# Substitutions at the interface of a nanobody and a Chloroflexota NUDIX protein

The target is a NUDIX domain-containing protein from Chloroflexota, and the sequence used may represent one domain of it. The site spans a helix bearing both charged and hydrophobic side chains, the neighbouring strands and adjoining loops.

Target sequence: MSTIKYCSSCATEMILKPFENINRFFCINCDRMEFIDPKVVTGVLFTIKSKVLLIQRNLEPQRGKWTFPAGFVDRGEKVEDAAIREVFEETGYIVELDKLIGVYSQKNDPIILIVYGGHVVGGEITDNSEVQSIQTFPIDKLPVLAFERDQKIIDEWMEQ

Starting nanobody sequence: QVQLQESGGGLVQAGGSLRLSCAASGNIRSFLGMGWYRQAPGKEREFVAGIFSPDITKYADSVKGRFTISRDNAKNTVYLQMNSLKPEDTAVYYCAVFQSDPLNPLKLNHYWGQGTQVTVSS

Co-folded model of the target and the binder:
């Protein structure tokens, strides 16, 4: 009970109200529950000349560490389109997706992560303000990865 | 299928400007992304500019600050405004668009124009 929330419709301070054995935010003025959606992130693993393409993060969390291109899926956007868009936005490459690698989630983590494998069909490498650097790495010589699950996901992609 | 028609090419003096257009026709649904590529004689085709939305555009280093890509979804048309042209910009310019396959969500259908010649004299 350390978080204060306001109704997204009317700005009235919300109360906690029991619902199905969980306390949820309720707006007395609008007479409705507010459900907090998970955040959907999608990303793409692909290689250039047999090396994994990674980006070096320029934003928190994990600034300066490496991960595959990824970002939030917008409301109303197909997840496959979001994956392709995020690769283009962050790297300048246009990829076609080959397969779904996996869907990753953890208890008490608001993120649902959807990862595809893909390959380059166009574009070229370009700068992005959200990215410090873009590099390719041999699969057996990866840099310090930004997230604990990244290594597992890359391992699963390599096992196909 | 989708057909692409480029226009606006031609001969121009160095330092001049041209505006390329690419109009799409045929079985059009909704393009995911659009772009321009170019190929000079004896060279491989290279990326010039791409656009997914007005806020998501990319340019090759060789054209940054001189070229501007834009799109008009109502006319199914993409534009390339080319300023401060150099002899090195001489090439055939190709429009490319892609849209998601309606049956396979992982697949992109790619469409290419026939190309328009841009010649920049010194």
């Amino acid at each position: 009970m350390s978080t204060i929330k306001y109704c997204s419709s009317c700005a009235t301070e919300m109360i906690l109200k029991p619902f199905e054995n969980i306390n949820r935010f309720f707006c007395i003025n609008c007479d409705r529950m507010e459900f907090i959606d998970p955040k959907v992130v999608t990303g793409v693993l692909f290689t250039i000349k047999s090396k994994v393409l990674l980006i070096q993060r320029n934003l928190e969390p994990q600034r300066g560490k490496w991960t595959f291109p990824a970002g939030f899926v917008d409301r109303g956007e197909k997840v496959e389109d979001a994956a392709i868009r995020e690769v283009f936005e962050e790297t300048g490459y246009i990829v076609e997706l080959d397969k779904l690698i996996g869907v990753y989630s953890q208890k008490n983590d608001p993120i649902i992560l959807i990862v595809y494998g893909g390959h380059v069909v166009g574009g070229e490498i370009t700068d992005n303000s959200e990215v410090q650097s873009i590099q390719t790495f041999p699969i057996d010589k990866l840099p310090v990865l930004a997230f604990e699950r990244d290594q597992k996901i890359i391992d699963e992609w390599m096992e196909q | 299928q989708v057909q692409l028609q480029e226009s606006g090419g031609g001969l121009v003096q160095a330092g001049g400007s041209l505006r390329l257009s690419c109009a799409a026709s045929g079985n059009i649904r909704s393009f995911l992304g659009m772009g321009w590529y170019r190929q000079a004689p004896g060279k491989e085709r290279e990326f010039v500019a791409g656009i997914f939305s007005p806020d998501i555009t990319k340019y090759a280093d060789s054209v940054k600050g001189r070229f501007t890509i834009s799109r008009d979804n109502a006319k199914n048309t993409v534009y390339l405004q080319m300023n401060s042209l150099k002899p090195e910009d001489t090439a055939v310019y190709y429009c490319a668009v892609f849209q998601s396959d309606p049956l396979n969500p992982l697949k992109l259908n790619h469409y290419w124009g026939q190309g328009t010649q841009v010649t920049v004299s010194s």

All structures and binding effects described here are computed, not measured. Residues are numbered sequentially along each chain, without an antibody numbering scheme. Each step alters the running best, initially the starting nanobody, and its substitutions are carried forward only if predicted binding improves.

## 1. I56P

Ile56, in the binder's CDR2, lies against Arg85, Phe88 and Glu89 of the target helix. With I56P, predicted binding is weaker. Proline retains only the Glu89 contact, which suggests that its compact ring covers too little of the helix.

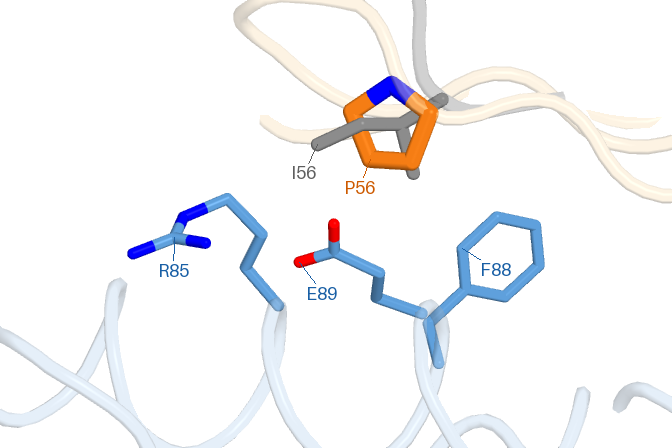
I56P is shown with the old side chain in gray, the new one in orange and target Arg85, Phe88 and Glu89 in blue. Throughout, dashed lines are the polar contacts of just the one model drawn; a bond that most other predictions lack is treated as absent in the text.

## 2. K58N/L108I

Binder Lys58 contacts target Phe88, Glu89, Gly92 and Thr126 and hydrogen-bonds to the backbone of Glu89 and Asp127. In CDR3, the backbone of Leu108 hydrogen-bonds to target Glu96. K58N/L108I underperforms severely in silico. The nanobody can no longer be placed reliably on the target, so there are no new contacts to interpret, and neither substitution can be singled out.

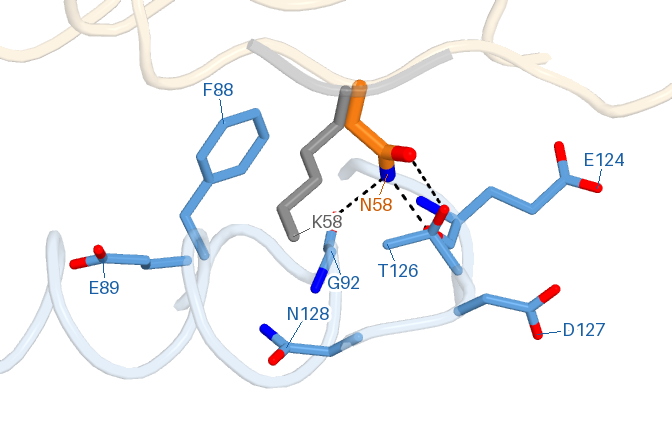
K58N is shown with target residues including Phe88, Glu89, Thr126 and Asp127.

## 3. P105H

P105H replaces a CDR3 proline that rests against target Glu80. The substitution is computed to be highly unfavorable. Histidine keeps that contact and also reaches target Lys78, while binder Lys58 loses target Gly92. These small shifts hardly explain the penalty, which may instead reflect a less constrained loop.

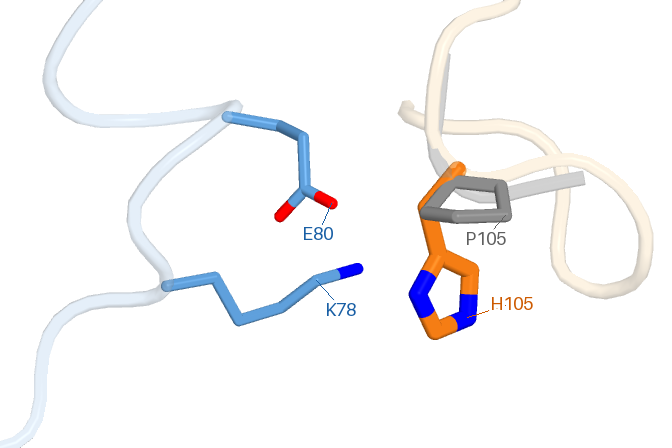
P105H appears beside target Lys78 and Glu80.

## 4. P105T

P105T exchanges the same proline, next to target Glu80, for a small polar residue. Predicted binding is weaker than for the running best, although threonine adds a hydrogen bond to Glu80. Since both replacements gain a local interaction yet fare worse, proline probably contributes by shaping the CDR3 backbone.

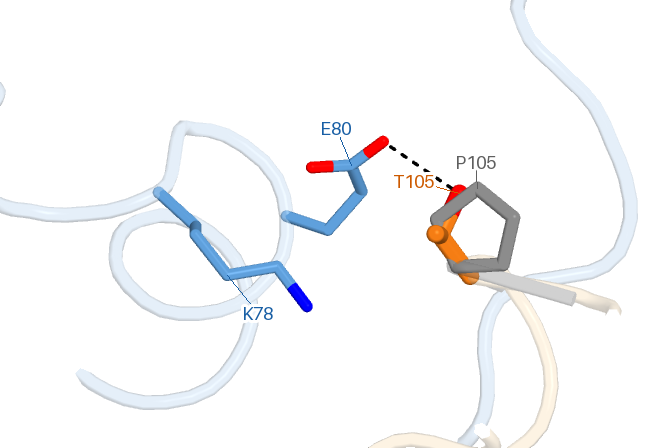
P105T appears beside target Lys78 and Glu80.

## 5. Y59L/H110Q

Binder Tyr59 only grazes target Thr126, whereas His110 in CDR3 sits against target Val121. Y59L/H110Q outperforms in silico and becomes the running best. Leu59 remains peripheral, Gln110 makes only marginal contact with Val121, and binder Phe98 now meets that valine. This hydrophobic contact may help, but the gain cannot be assigned to either substitution alone.

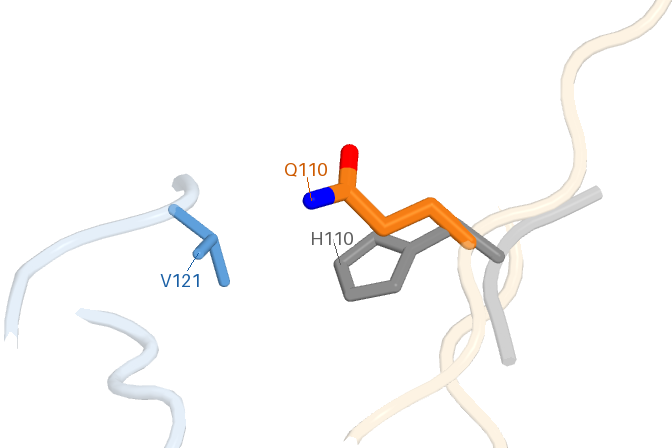
H110Q is shown with target Val121.

## 6. I56A

I56A trims to a methyl group the binder side chain that spans target Arg85, Phe88 and Glu89. The result is computed to be unfavorable. Alanine still meets Phe88 and Glu89, but both it and binder Phe52 lose contact with Arg85. As with proline, a shorter reach across the helix is the likely cost.

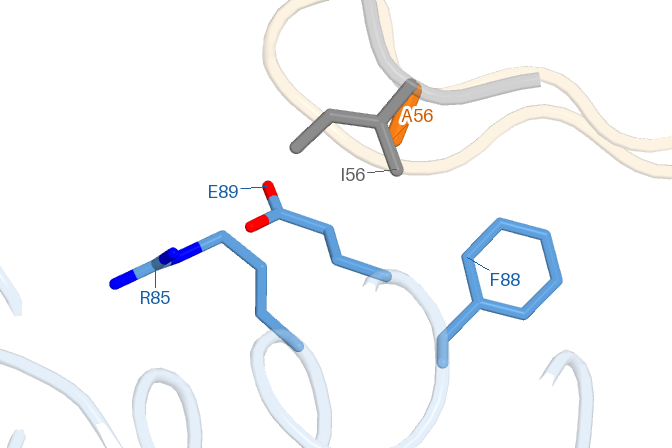
I56A is shown with target Arg85, Phe88 and Glu89.

## 7. L108Y

Binder Leu108 lies against target Glu96 and hydrogen-bonds to it through its own backbone. With L108Y, predicted binding is much weaker. No dependable arrangement of the complex emerges, so contacts cannot supply the reason. The longer, hydroxyl-bearing ring may fit poorly in the space that leucine occupies.

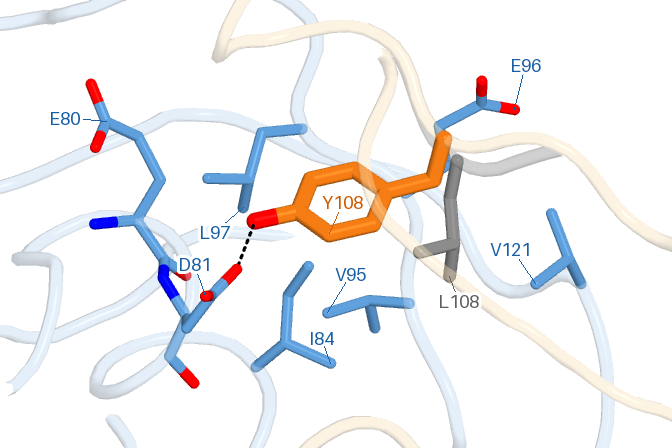
L108Y is shown with target residues including Ile84, Val95, Glu96 and Val121.

## 8. F98Y

F98Y adds a hydroxyl to the CDR3 ring that contacts target Ile94 and Val121. Predicted binding is stronger, and the substitution joins Y59L/H110Q in the running best. Tyrosine keeps Ile94 but loses Val121, and no new hydrogen bond to the target appears, so the contacts leave the improvement unexplained.

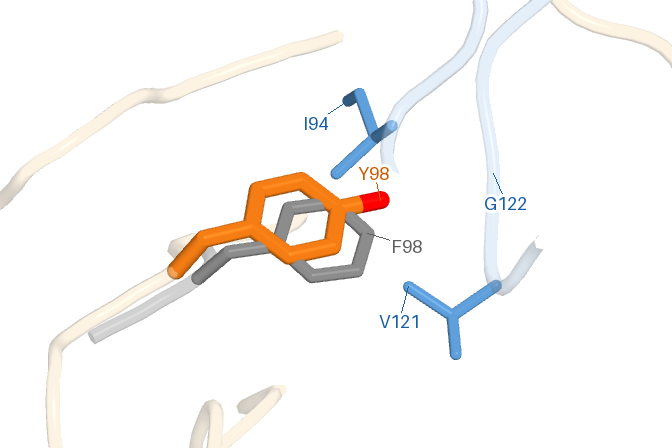
F98Y appears with target Ile94, Val121 and Gly122.

## 9. F52P

In the running best, Phe52 of CDR2 covers target Ile84, Arg85, Phe88 and Ile94. F52P underperforms by a wide margin in silico. Proline reaches only target Phe88 and Glu89, and binder Ile56 loses Arg85 and Phe88. Binder Ser53 and Lys58 gain hydrogen bonds to target Glu89 and Thr126, respectively, but these apparently cannot offset the lost hydrophobic packing.

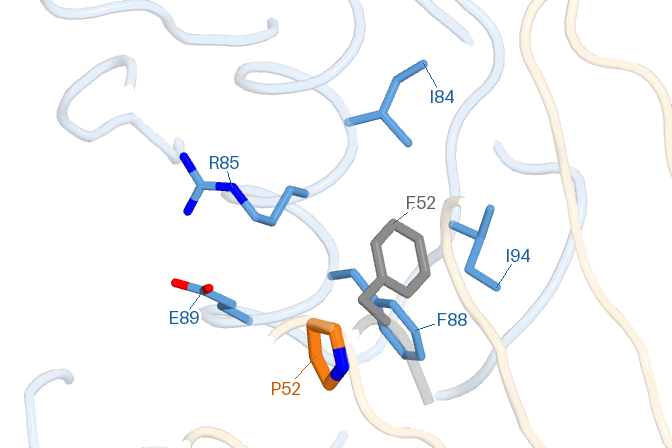
F52P is shown with target Ile84, Arg85, Phe88, Glu89 and Ile94.

## 10. F52L

F52L puts an aliphatic side chain where the binder's ring meets target Ile84, Arg85, Phe88 and Ile94. The substitution is computed to be unfavorable. Leucine holds Arg85 and Phe88 but misses both isoleucines. Taken with the proline result, this suggests that the position needs size as well as hydrophobicity.

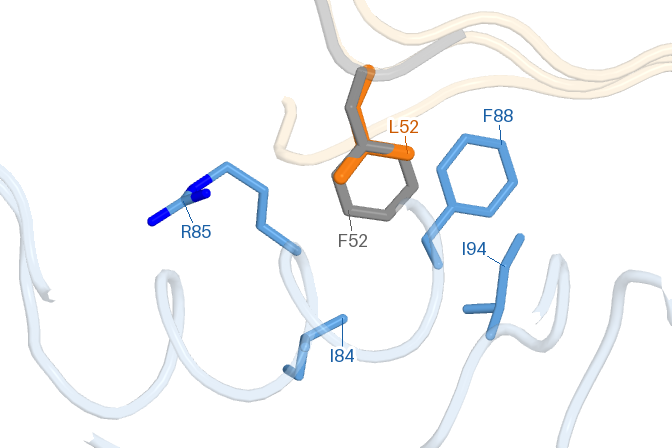
F52L is shown with target Ile84, Arg85, Phe88 and Ile94.

## 11. L32V/D101Y

Leu32 in CDR1 contacts target Asp81 and Ile84, while Asp101 in CDR3 just brushes target Lys78. Predicted binding is far weaker for L32V/D101Y. Val32 loses Ile84 and scarcely reaches Asp81, Tyr101 stays marginal, and binder Phe52 loses target Arg85. Poorer coverage of the helix is a plausible cause, although the effects of the two substitutions cannot be separated.

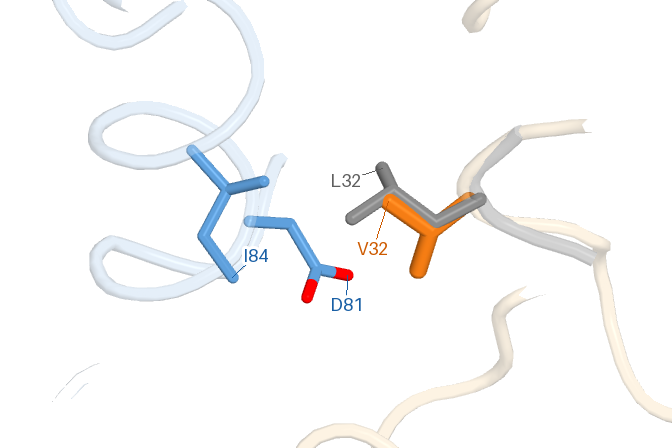
L32V appears beside target Asp81 and Ile84.

## 12. G33I

Gly33 in CDR1 has no side chain and makes no consistent contact with the target. G33I is computed to be favorable and enters the running best. Isoleucine settles against target Phe88 and Ile94, and binder Tyr98 regains target Val121. Meanwhile, binder Phe52 gives up target Ile84 and Ile94, and binder Lys58 loses its hydrogen bond to target Asp127. Filling space over the hydrophobic patch seems to outweigh these losses.

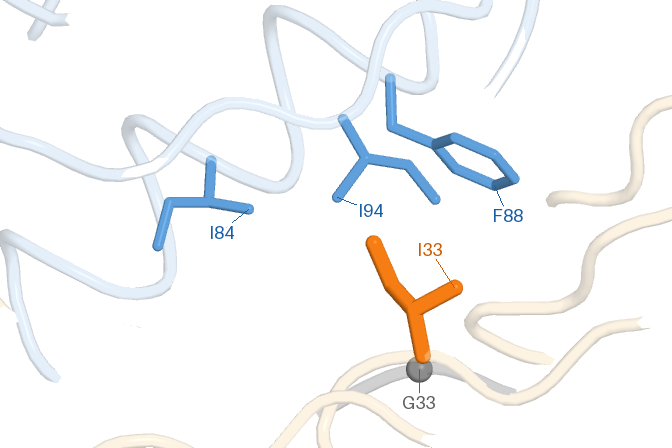
G33I is shown with target Ile84, Phe88 and Ile94.

## 13. I56L/K58Q

Binder Ile56 spans target Arg85, Phe88 and Glu89. Nearby, binder Lys58 contacts Phe88, Glu89, Gly92 and Thr126 and hydrogen-bonds to the Glu89 backbone. I56L/K58Q leaves predicted binding essentially unchanged and is not retained. Leucine preserves isoleucine's contacts, while glutamine hydrogen-bonds to target Thr126 and the backbone of Phe88 and Glu89. Each replacement appears to fill its predecessor's role, though opposing effects could also cancel.

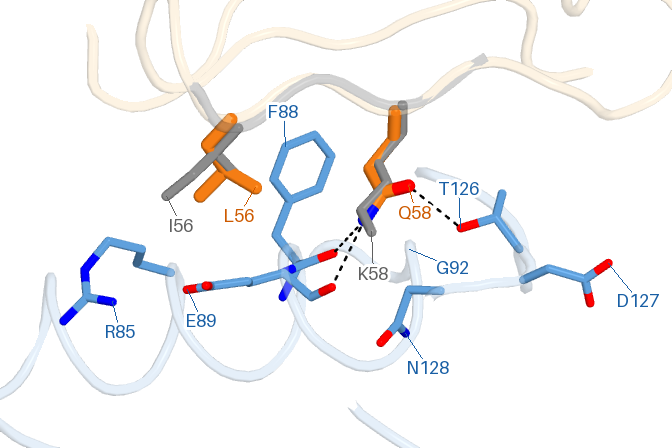
I56L/K58Q is shown with target residues including Arg85, Phe88, Glu89 and Thr126.

## 14. K58T/L108F

Binder Lys58 hydrogen-bonds to the backbone of target Glu89, and binder Leu108 now contacts target Ile84 as well as Glu96. K58T/L108F underperforms the running best in silico. Threonine loses Glu89 altogether, whereas phenylalanine keeps leucine's interactions and adds target Val95 and Val121. Binder Lys64 and Lys107 also engage target Thr126 and Glu96, respectively. The lost hydrogen bond, crowding by the ring, or both may outweigh these additions.

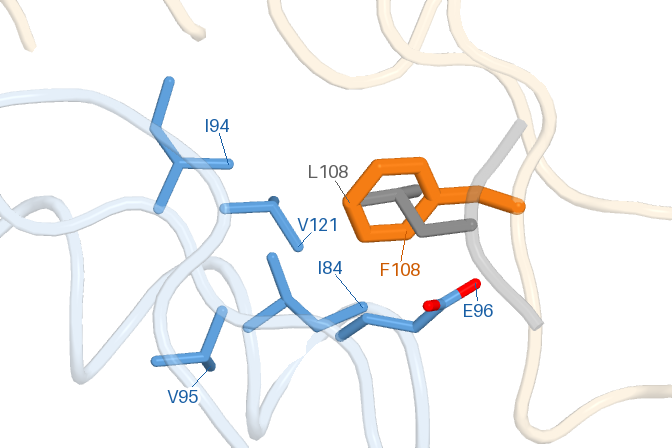
L108F is shown with target Ile84, Ile94, Val95, Glu96 and Val121.

## 15. S100T

S100T adds a methyl group to the CDR3 serine that hydrogen-bonds to target Asp81. The substitution is computed to be roughly neutral, so serine stays. Threonine only skims target Lys78, Asp81 and Ile84, and binder Leu108 loses Ile84. The hydrogen bond disappears with little consequence, perhaps because water competes for the same groups.

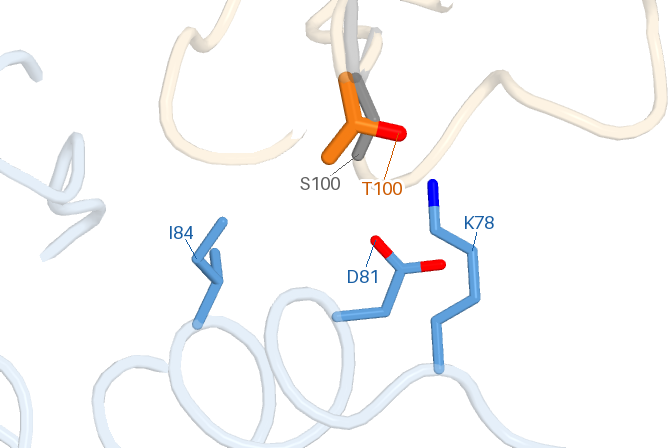
S100T appears with target Lys78, Asp81 and Ile84.

## 16. K107R

Lys107 in CDR3 makes only glancing contact with target Glu96. K107R performs on a par with the running best in silico and is not adopted. Arginine forms a salt bridge with Glu96, but the cost of desolvating and ordering the charged groups may cancel their attraction.

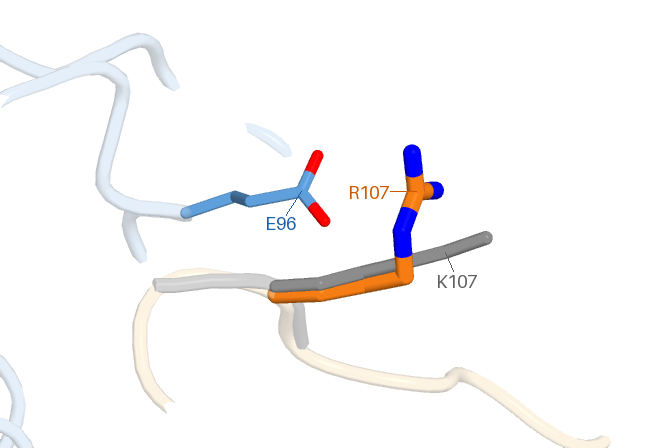
K107R is shown beside target Glu96.

## 17. K107T

K107T removes the charge of the same binder lysine at the edge of target Glu96. Predicted binding is about the same, and lysine is kept. Threonine likewise has little contact with Glu96, which supports the inference that this side chain contributes little to the interface.

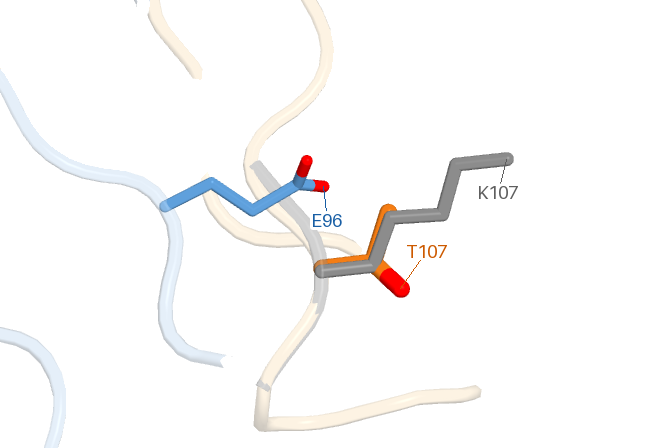
K107T is shown beside target Glu96.

## The resulting design

The overall best design is the one reached in step 12, carrying G33I/Y59L/F98Y/H110Q. Its predicted binding is much stronger than that of the starting nanobody, and its interface is modelled with confidence.

Final nanobody sequence: QVQLQESGGGLVQAGGSLRLSCAASGNIRSFLIMGWYRQAPGKEREFVAGIFSPDITKLADSVKGRFTISRDNAKNTVYLQMNSLKPEDTAVYYCAVYQSDPLNPLKLNQYWGQGTQVTVSS

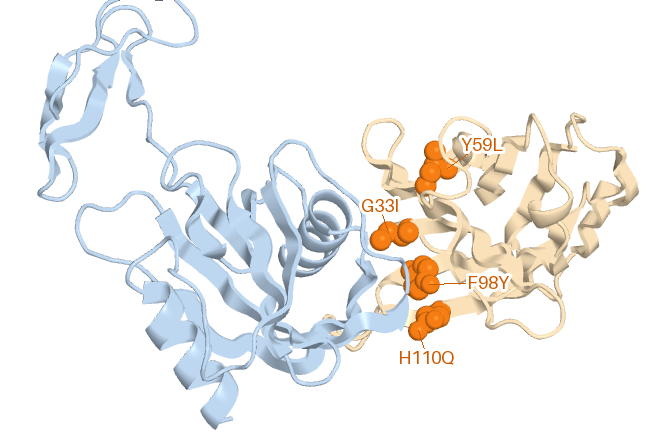
The final complex is shown with the target in pale blue, the binder in pale orange and the side chains that differ from the start as orange spheres.

## What the target wants from a binder

The predictions favor broad hydrophobic coverage of target Ile84, Phe88 and Ile94 and the adjacent helix surface. On the binder, this means leucine at 32, isoleucine at 33, an aromatic ring at 52 and a leucine-sized aliphatic residue at 56, with tyrosine preferred to phenylalanine at 98. Position 58 appears to suit a long hydrogen-bond donor, such as lysine or glutamine, that can reach the backbone of target Glu89. Binder Leu59 and Gln110 are supported only as a pair.

In CDR3, the predictions favor proline at 105 and leucine at 108, where the backbones of binder Leu106 and Leu108 hydrogen-bond to target Leu97 and Glu96, respectively. Framework Tyr37 and Phe47 engage the target loop around Gly123, but, like Leu106, they remain untested by substitution.

The computed results argue against shortening binder residues 52 or 56, replacing Pro105, or placing tyrosine at 108. Shorter side chains at 32 and 58 also look risky, although that evidence comes from paired substitutions. Positions 100 and 107 tolerate the replacements tried, and an added hydrogen bond or salt bridge does not by itself ensure stronger predicted binding.